# Variants of a minibinder against an HTH araC/xylS-type domain-containing protein

The target was an HTH araC/xylS-type domain-containing protein from Gammaproteobacteria.

Target sequence: MGRLPISLASEILNMHVRTIQRRLEQEGVVYKTLIEEMVLEQVLELLKQPDLSITQVGAKMGYSDSSHFTRAFKRQMNMTPRQYRKENLES

Starting binder: SRERRRNERELRRELREIRKPFLEAEAFALPNEDFDRLVDEFVKDPGVRARFRKAYRAFREIVEAGELSLSEARDIAENFALLIVLAHRFER

Here is the predicted structure of the unmutated complex.
């Protein structure tokens, strides 16, 4: 989920994996963290829409299983999507 | 550190821009012509462009065959978006 596909990158860019890793280090950006943060950003925006169920938010993000979505969200946010919505959107 | 934060902001902006059409597309899969235009906008090297197009056609065939879950399709689309950003930045 949002991982760098290093072998595909190597093939398309015609670069050895080590070279790709070196170039990423020269950019000074932690690529995996960046992608994870951007995915989370989109999830949080969807959770602000009260008409979307938790299952629908997961589905829009490509999760076919809301248990998997909930586990992934909880790992990142230390609370469930339902808890987040309740604490941040429902007064 | 200032240069690192600037690089990160630029990368976030570029990735957000490039991801958007994928996220709006049915099954996260841009039509081939839209993908090609996106690649051409950000990638100058003809060899890299050609390899992007080849890899993407293979992805489209799998999507059209119904062999991917929605989650799998999203992950692959995110990978293509990221690879376009990296190709763009590596050409600088």
């Amino acid at each position: 989920m949002g991982r760098l596909p290093i072998s595909l990158a190597s093939e398309i860019l015609n670069m050895h994996v080590r070279t790709i890793q070196r170039r990423l280090e020269q950019e000074g950006v932690v690529y995996k963290t960046l992608i994870e943060e951007m995915v989370l950003e989109q999830v949080l925006e969807l959770l602000k829409q009260p008409d979307l169920s938790i299952t629908q938010v997961g589905a829009k993000m490509g999760y076919s299983d809301s248990s998997h979505f909930t586990r992934a969200f909880k790992r990142q946010m230390n609370m469930t999507p339902r808890q987040y919505r309740k604490e941040n959107l429902e007064s | 550190s200032r240069e690192r934060r600037r690089n990160e902001r630029e990368l976030r902006r570029e990735l957000r821009e490039i991801r958007k059409p994928f996220l709006e597309a049915e099954a996260f899969a841009l039509p081939n012509e839209d993908f090609d235009r996106l690649v051409d906008e950000f990638v100058k090297d003809p060899g890299v462009r050609a390899r992007f197009r080849k890899a993407y056609r293979a992805f489209r065939e799998i999507v059209e065959a119904g062999e991917l879950s929605l989650s799998e399709a999203r992950d692959i689309a995110e990978n293509f978006a990221l690879l376009i950003v990296l190709a763009h930045r590596f050409e600088r």

All structures and binding effects here were predicted rather than measured, and may be mistaken.

1. V48N/L86Q underperformed the starting design by a wide margin in silico. On the binder, V48 in helix 3 had grazed target I12 and L13, and L86 in helix 4 had rested against target L24. The variant could not be placed reliably on the target. Putting polar amides against hydrophobic residues was a plausible cause, though neither mutation was tested alone. The starting design remained the parent.

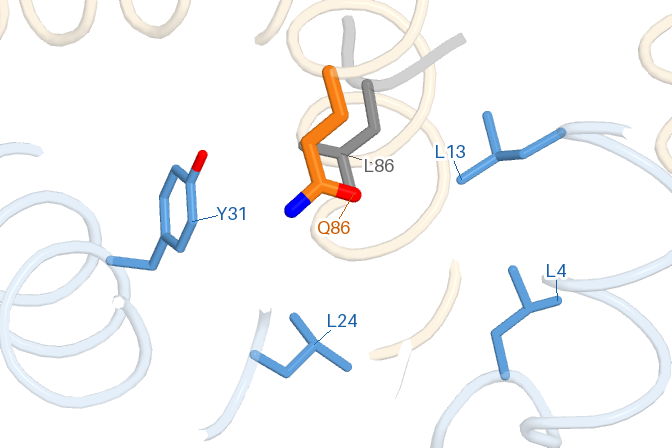
L86Q, with the old side chain in gray, the new one in orange, and target L4, L13, L24 and Y31 in blue. Only one of the repeated predictions is pictured each time, with dashes for its possible hydrogen bonds; only those that persist from model to model count as bonds in the text.

2. R74V was predicted to be deleterious and was dropped. The helix 4 arginine had lain against target M61 and hydrogen-bonded to its backbone, whereas valine only brushed target Q42. A new contact between binder E78 and target M38 apparently could not make up for losing a long hydrogen-bond donor.

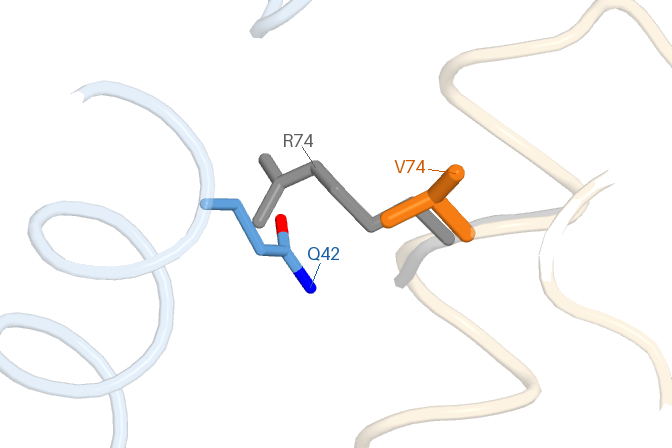
R74V near target Q42, with the old binder superimposed on the new pose.

3. F28L/L86F came out about level with the parent, which was retained. In a binder loop, leucine gave up the contact F28 had made with target G62. The larger F86 kept target L24 and also reached I20, Y31 and L34, while the salt bridge from binder R16 to target E41 disappeared. Gains and losses may have cancelled.

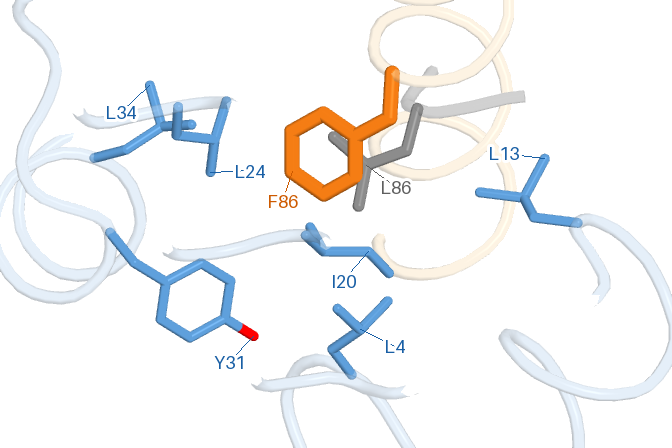
L86F among target L4, L13, I20, L24, Y31 and L34.

4. L82V outperformed the parent in silico and replaced it. This helix 4 position exchanged target L4 for L34 while keeping Y31 and I35. Binder N79 also gained a hydrogen bond to target Y31, and binder R16 packed against target E41. The shorter hydrophobic side chain may have let the helix settle more comfortably.

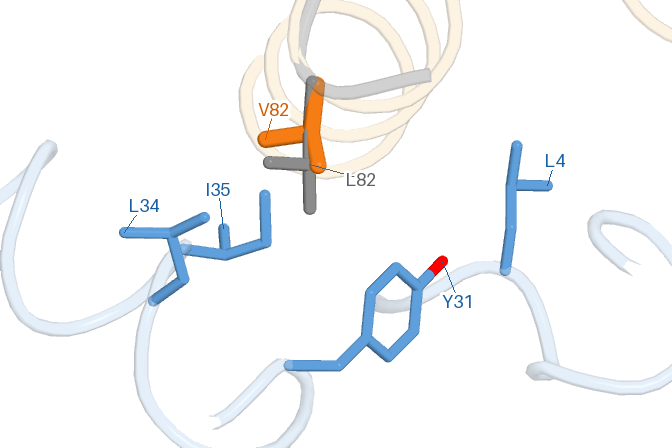
L82V with target L4, Y31, L34 and I35.

5. With L70D, the modelled interface deteriorated sharply, so leucine stayed. It had sat on helix 4 against target G62, but aspartate found no steady partner. Packing of binder L15, R16 and F28 against target L34, E41 and M61, respectively, was also lost. A short, charged group probably covered the glycine poorly, and gains elsewhere, including a salt bridge from binder R19 to target E41, did not compensate.

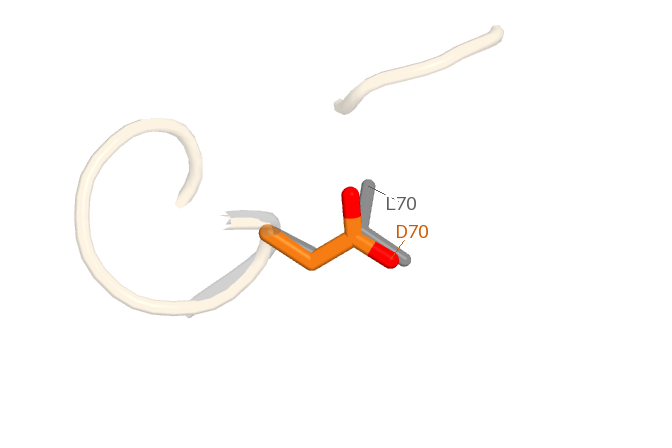
L70D, with the old binder overlaid on the new pose and no target residue near enough to draw.

6. F52Q came out behind in the prediction and was discarded. Both side chains reached target I12 from helix 3, but a polar amide presumably suited that hydrophobic partner less well than an aromatic ring. Although some packing appeared elsewhere, binder F28 lost target G62 and binder N79 lost its hydrogen bond to target Y31.

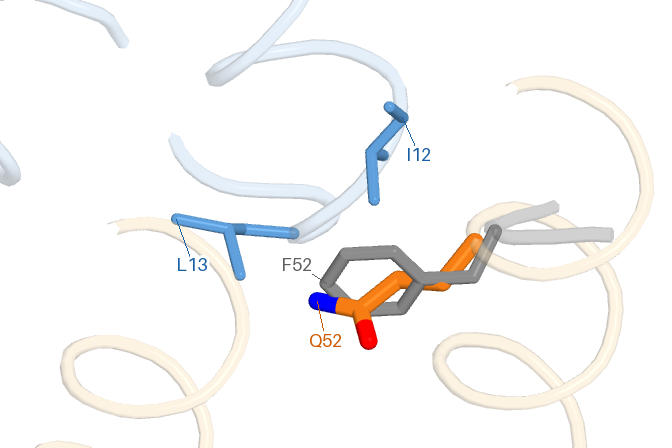
F52Q beside target I12 and L13.

7. L15M was predicted to be strongly deleterious and was not kept. The helix 1 leucine had spanned target L34 and M38, while methionine held only M38. Hydrogen bonds from binder E8 and R19 to the backbones of target E27 and M38 also vanished. Since both side chains are hydrophobic, leucine's branched shape may have been what mattered.

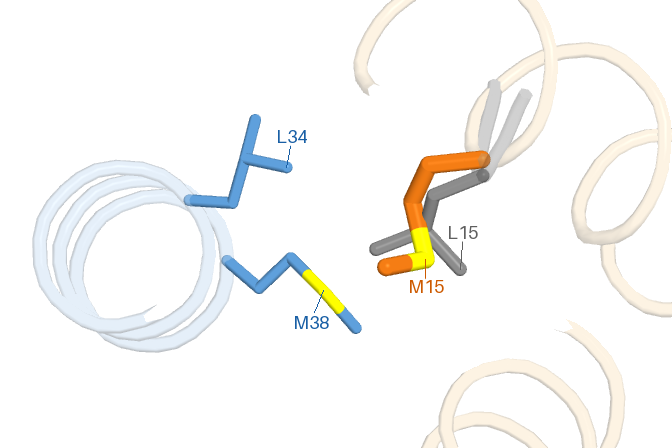
L15M with target L34 and M38, the old binder laid over the new pose.

8. E8Q underperformed in silico, leaving the parent unchanged. On helix 1, E8 had touched target V29 and formed a backbone-to-backbone hydrogen bond with target E27. Glutamine instead contacted target G28 and bonded to its backbone, and binder N7 lost target E27. Removing the charge seemed to favor a less useful arrangement along this stretch.

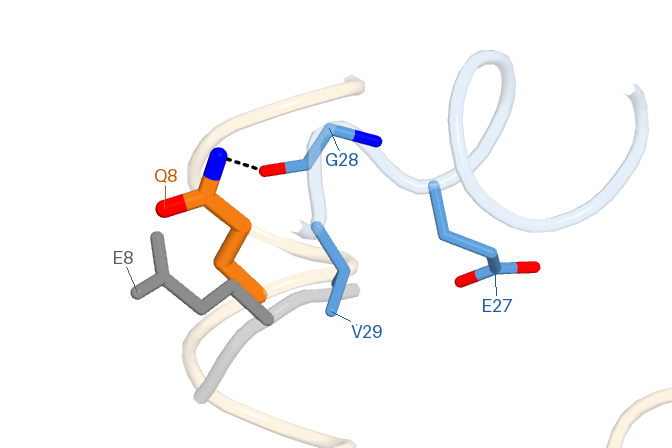
E8Q alongside target E27, G28 and V29.

9. I62A/I76L came out ahead in the prediction, and both mutations were carried forward. Position 62 in helix 3 had no lasting target contact before or after, and position 76 in helix 4 lost a marginal one with target M1. Binder E8 picked up target G28, but the contacts did not really explain the result or single out either mutation.

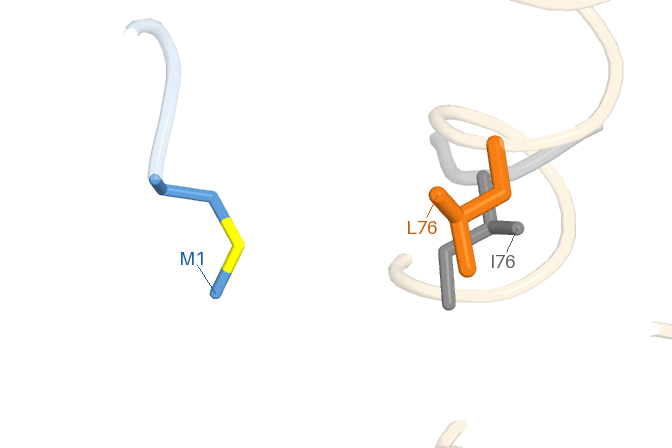
I76L near target M1.

10. L83I was predicted to be beneficial, and this variant became the parent. From helix 4, leucine had contacted target L8, A9 and Y31. Isoleucine kept L8 and A9 and traded Y31 for I12 and L13, while binder F80 also gained target I12. Branching closer to the backbone probably fitted this aliphatic face of the target helix better.

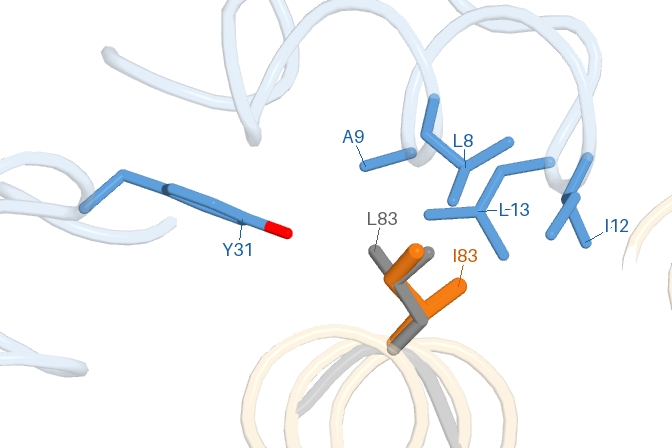
L83I with target L8, A9, I12, L13 and Y31.

11. R74F fell far behind the parent in the prediction and was rejected. Arginine had packed against target V39 and M61 and bonded to the M61 backbone. The ring touched target M1, Q42 and M61 but could not donate that hydrogen bond, and binder F28 and L70 lost target M61 and G62, respectively. Together with R74V, this suggested that hydrophobic side chains, small or large, were poor substitutes for arginine's polar tip.

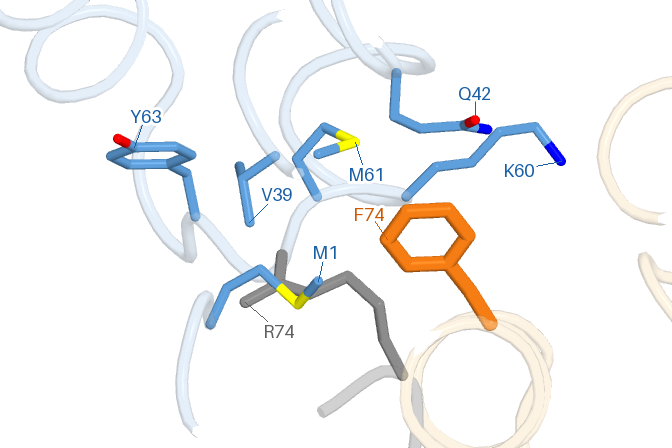
R74F amid target M1, V39, Q42, K60, M61 and Y63.

12. L70F/N79E made the modelled interface deteriorate greatly, and neither helix 4 mutation was kept. F70 extended from target G62 to K60 and M61, but neighboring binder S71 lost its backbone hydrogen bond with G62. E79 still bonded to target Y31 but, lacking asparagine's side-chain donor, no longer to the backbone of target P5. Either mutation, or both, could have been responsible.

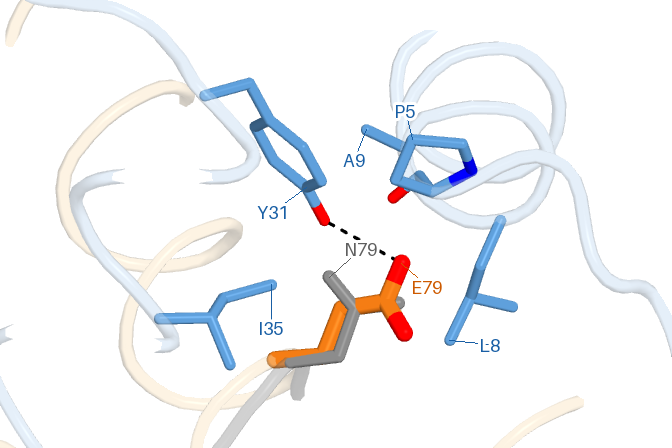
N79E with target P5, L8, A9, Y31 and I35.

13. R19L was predicted to be roughly neutral and was not adopted. The helix 1 arginine had packed against target M38 and bonded to its backbone; leucine kept the packing, lost the bond and added target I35. The pose shifted, with binder R4 and N7 losing contacts as binder E8 and L11 reached target V30. The new packing may have offset the losses.

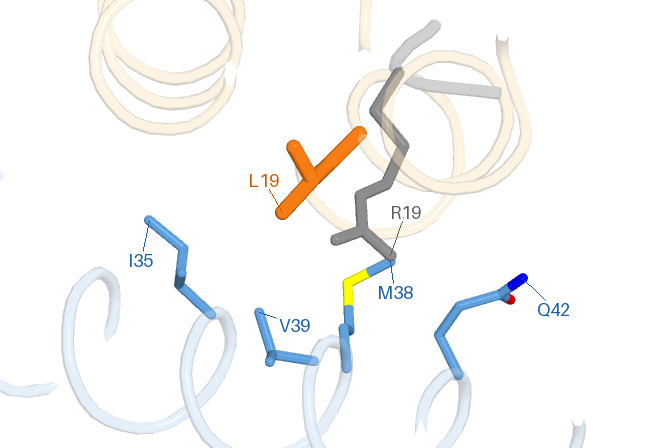
R19L next to target I35, M38, V39 and Q42.

14. F52R underperformed the parent in silico, so phenylalanine remained. Arginine still touched target I12, but the pose moved: binder L15 left target M38, and the salt bridge to target E41 passed from binder R16 to R19. As with F52Q, the likely lesson was that target I12 preferred a nonpolar partner at this position.

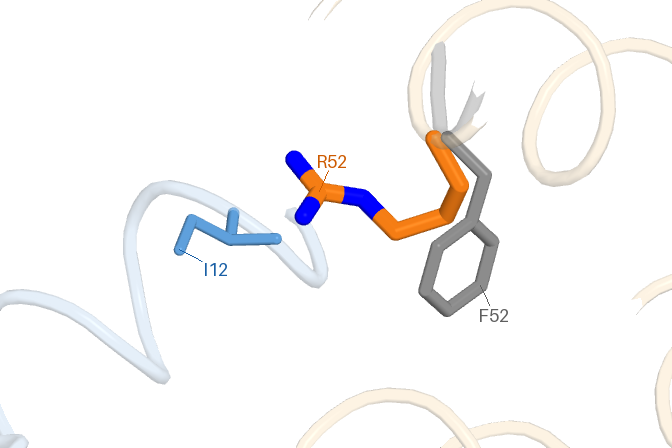
F52R and target I12, with the old binder superimposed on the new pose.

15. A55L/N79I was predicted to be highly deleterious and was set aside. In helix 3, leucine added target L8 and E11 to alanine's contact with I12. I79 stayed against target P5 and I35 but lost the hydrogen bonds to P5 and Y31. Both variants at position 79 thus lacked the P5 bond, hinting at its importance, although crowding by L55 could also have contributed here.

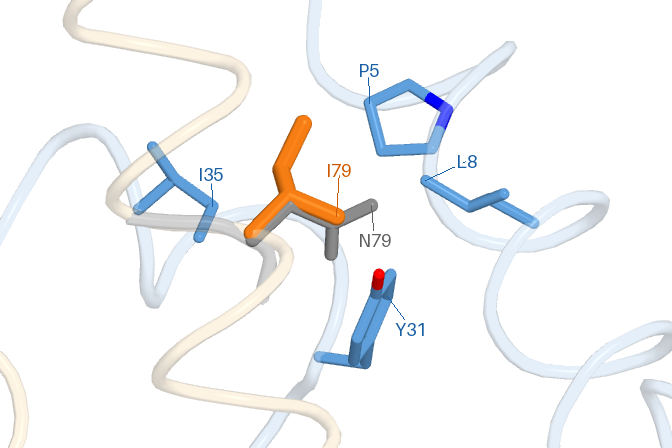
N79I among target P5, L8, Y31 and I35.

16. D75Y came out far behind in the prediction, and the parent stood. On helix 4, tyrosine retained aspartate's contact with target I35 and added P5, while binder E78 lost I35. The bulky ring may have displaced that neighbor, though the contacts did not account for so large a drop.

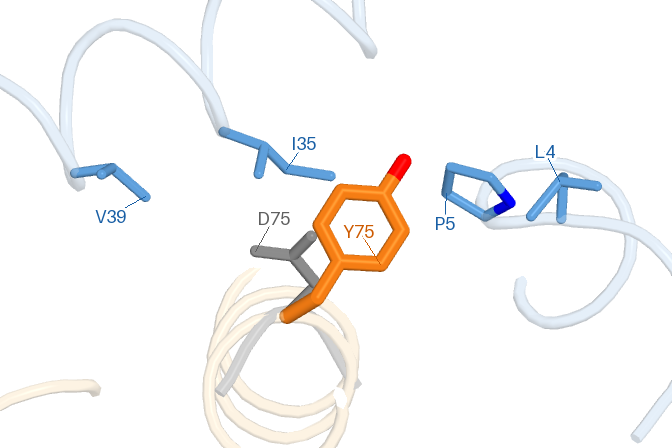
D75Y with target L4, P5, I35 and V39.

The best design overall was variant 10, which carried I62A/I76L/L82V/L83I. It far outperformed the start in silico, and its interface was predicted with confidence.

Final binder: SRERRRNERELRRELREIRKPFLEAEAFALPNEDFDRLVDEFVKDPGVRARFRKAYRAFREAVEAGELSLSEARDLAENFAVIIVLAHRFER

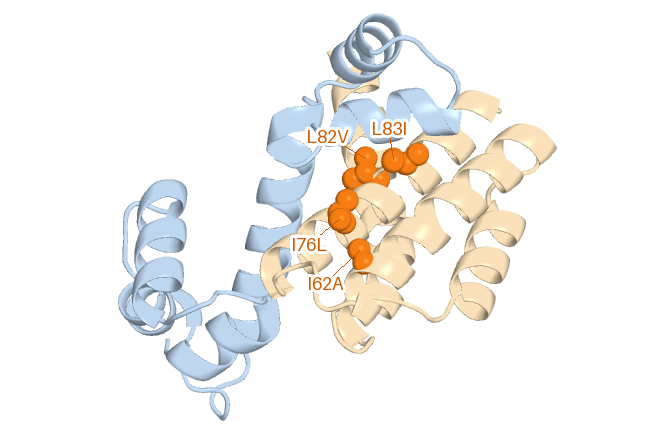
The final complex, with the target in pale blue, the binder in pale orange, and side chains that differ from the start as orange spheres.

Against this target, the predictions favored well-fitted hydrophobic side chains over added bulk. On binder helix 4, that meant valine at 82 against target Y31 and L34, and isoleucine at 83 against target L8, A9, I12 and L13. They also favored binder L15 across target L34 and M38, binder F52 on target I12, and binder L70 on target G62. Binder position 86, facing target L24, probably needed to stay hydrophobic, though it was only changed in paired mutations. The I62A/I76L pair helped without steady target contact.

Among polar residues, the predictions favored donors that reached the target's backbone: binder R74 for target M61 and, less certainly, binder N79 for target P5. They also preferred keeping binder E8 and D75. The changes to avoid in the binder were polar or charged residues at 52, aspartate at 70, hydrophobic replacements at 74, methionine at 15, glutamine at 8 and a bulky ring at 75.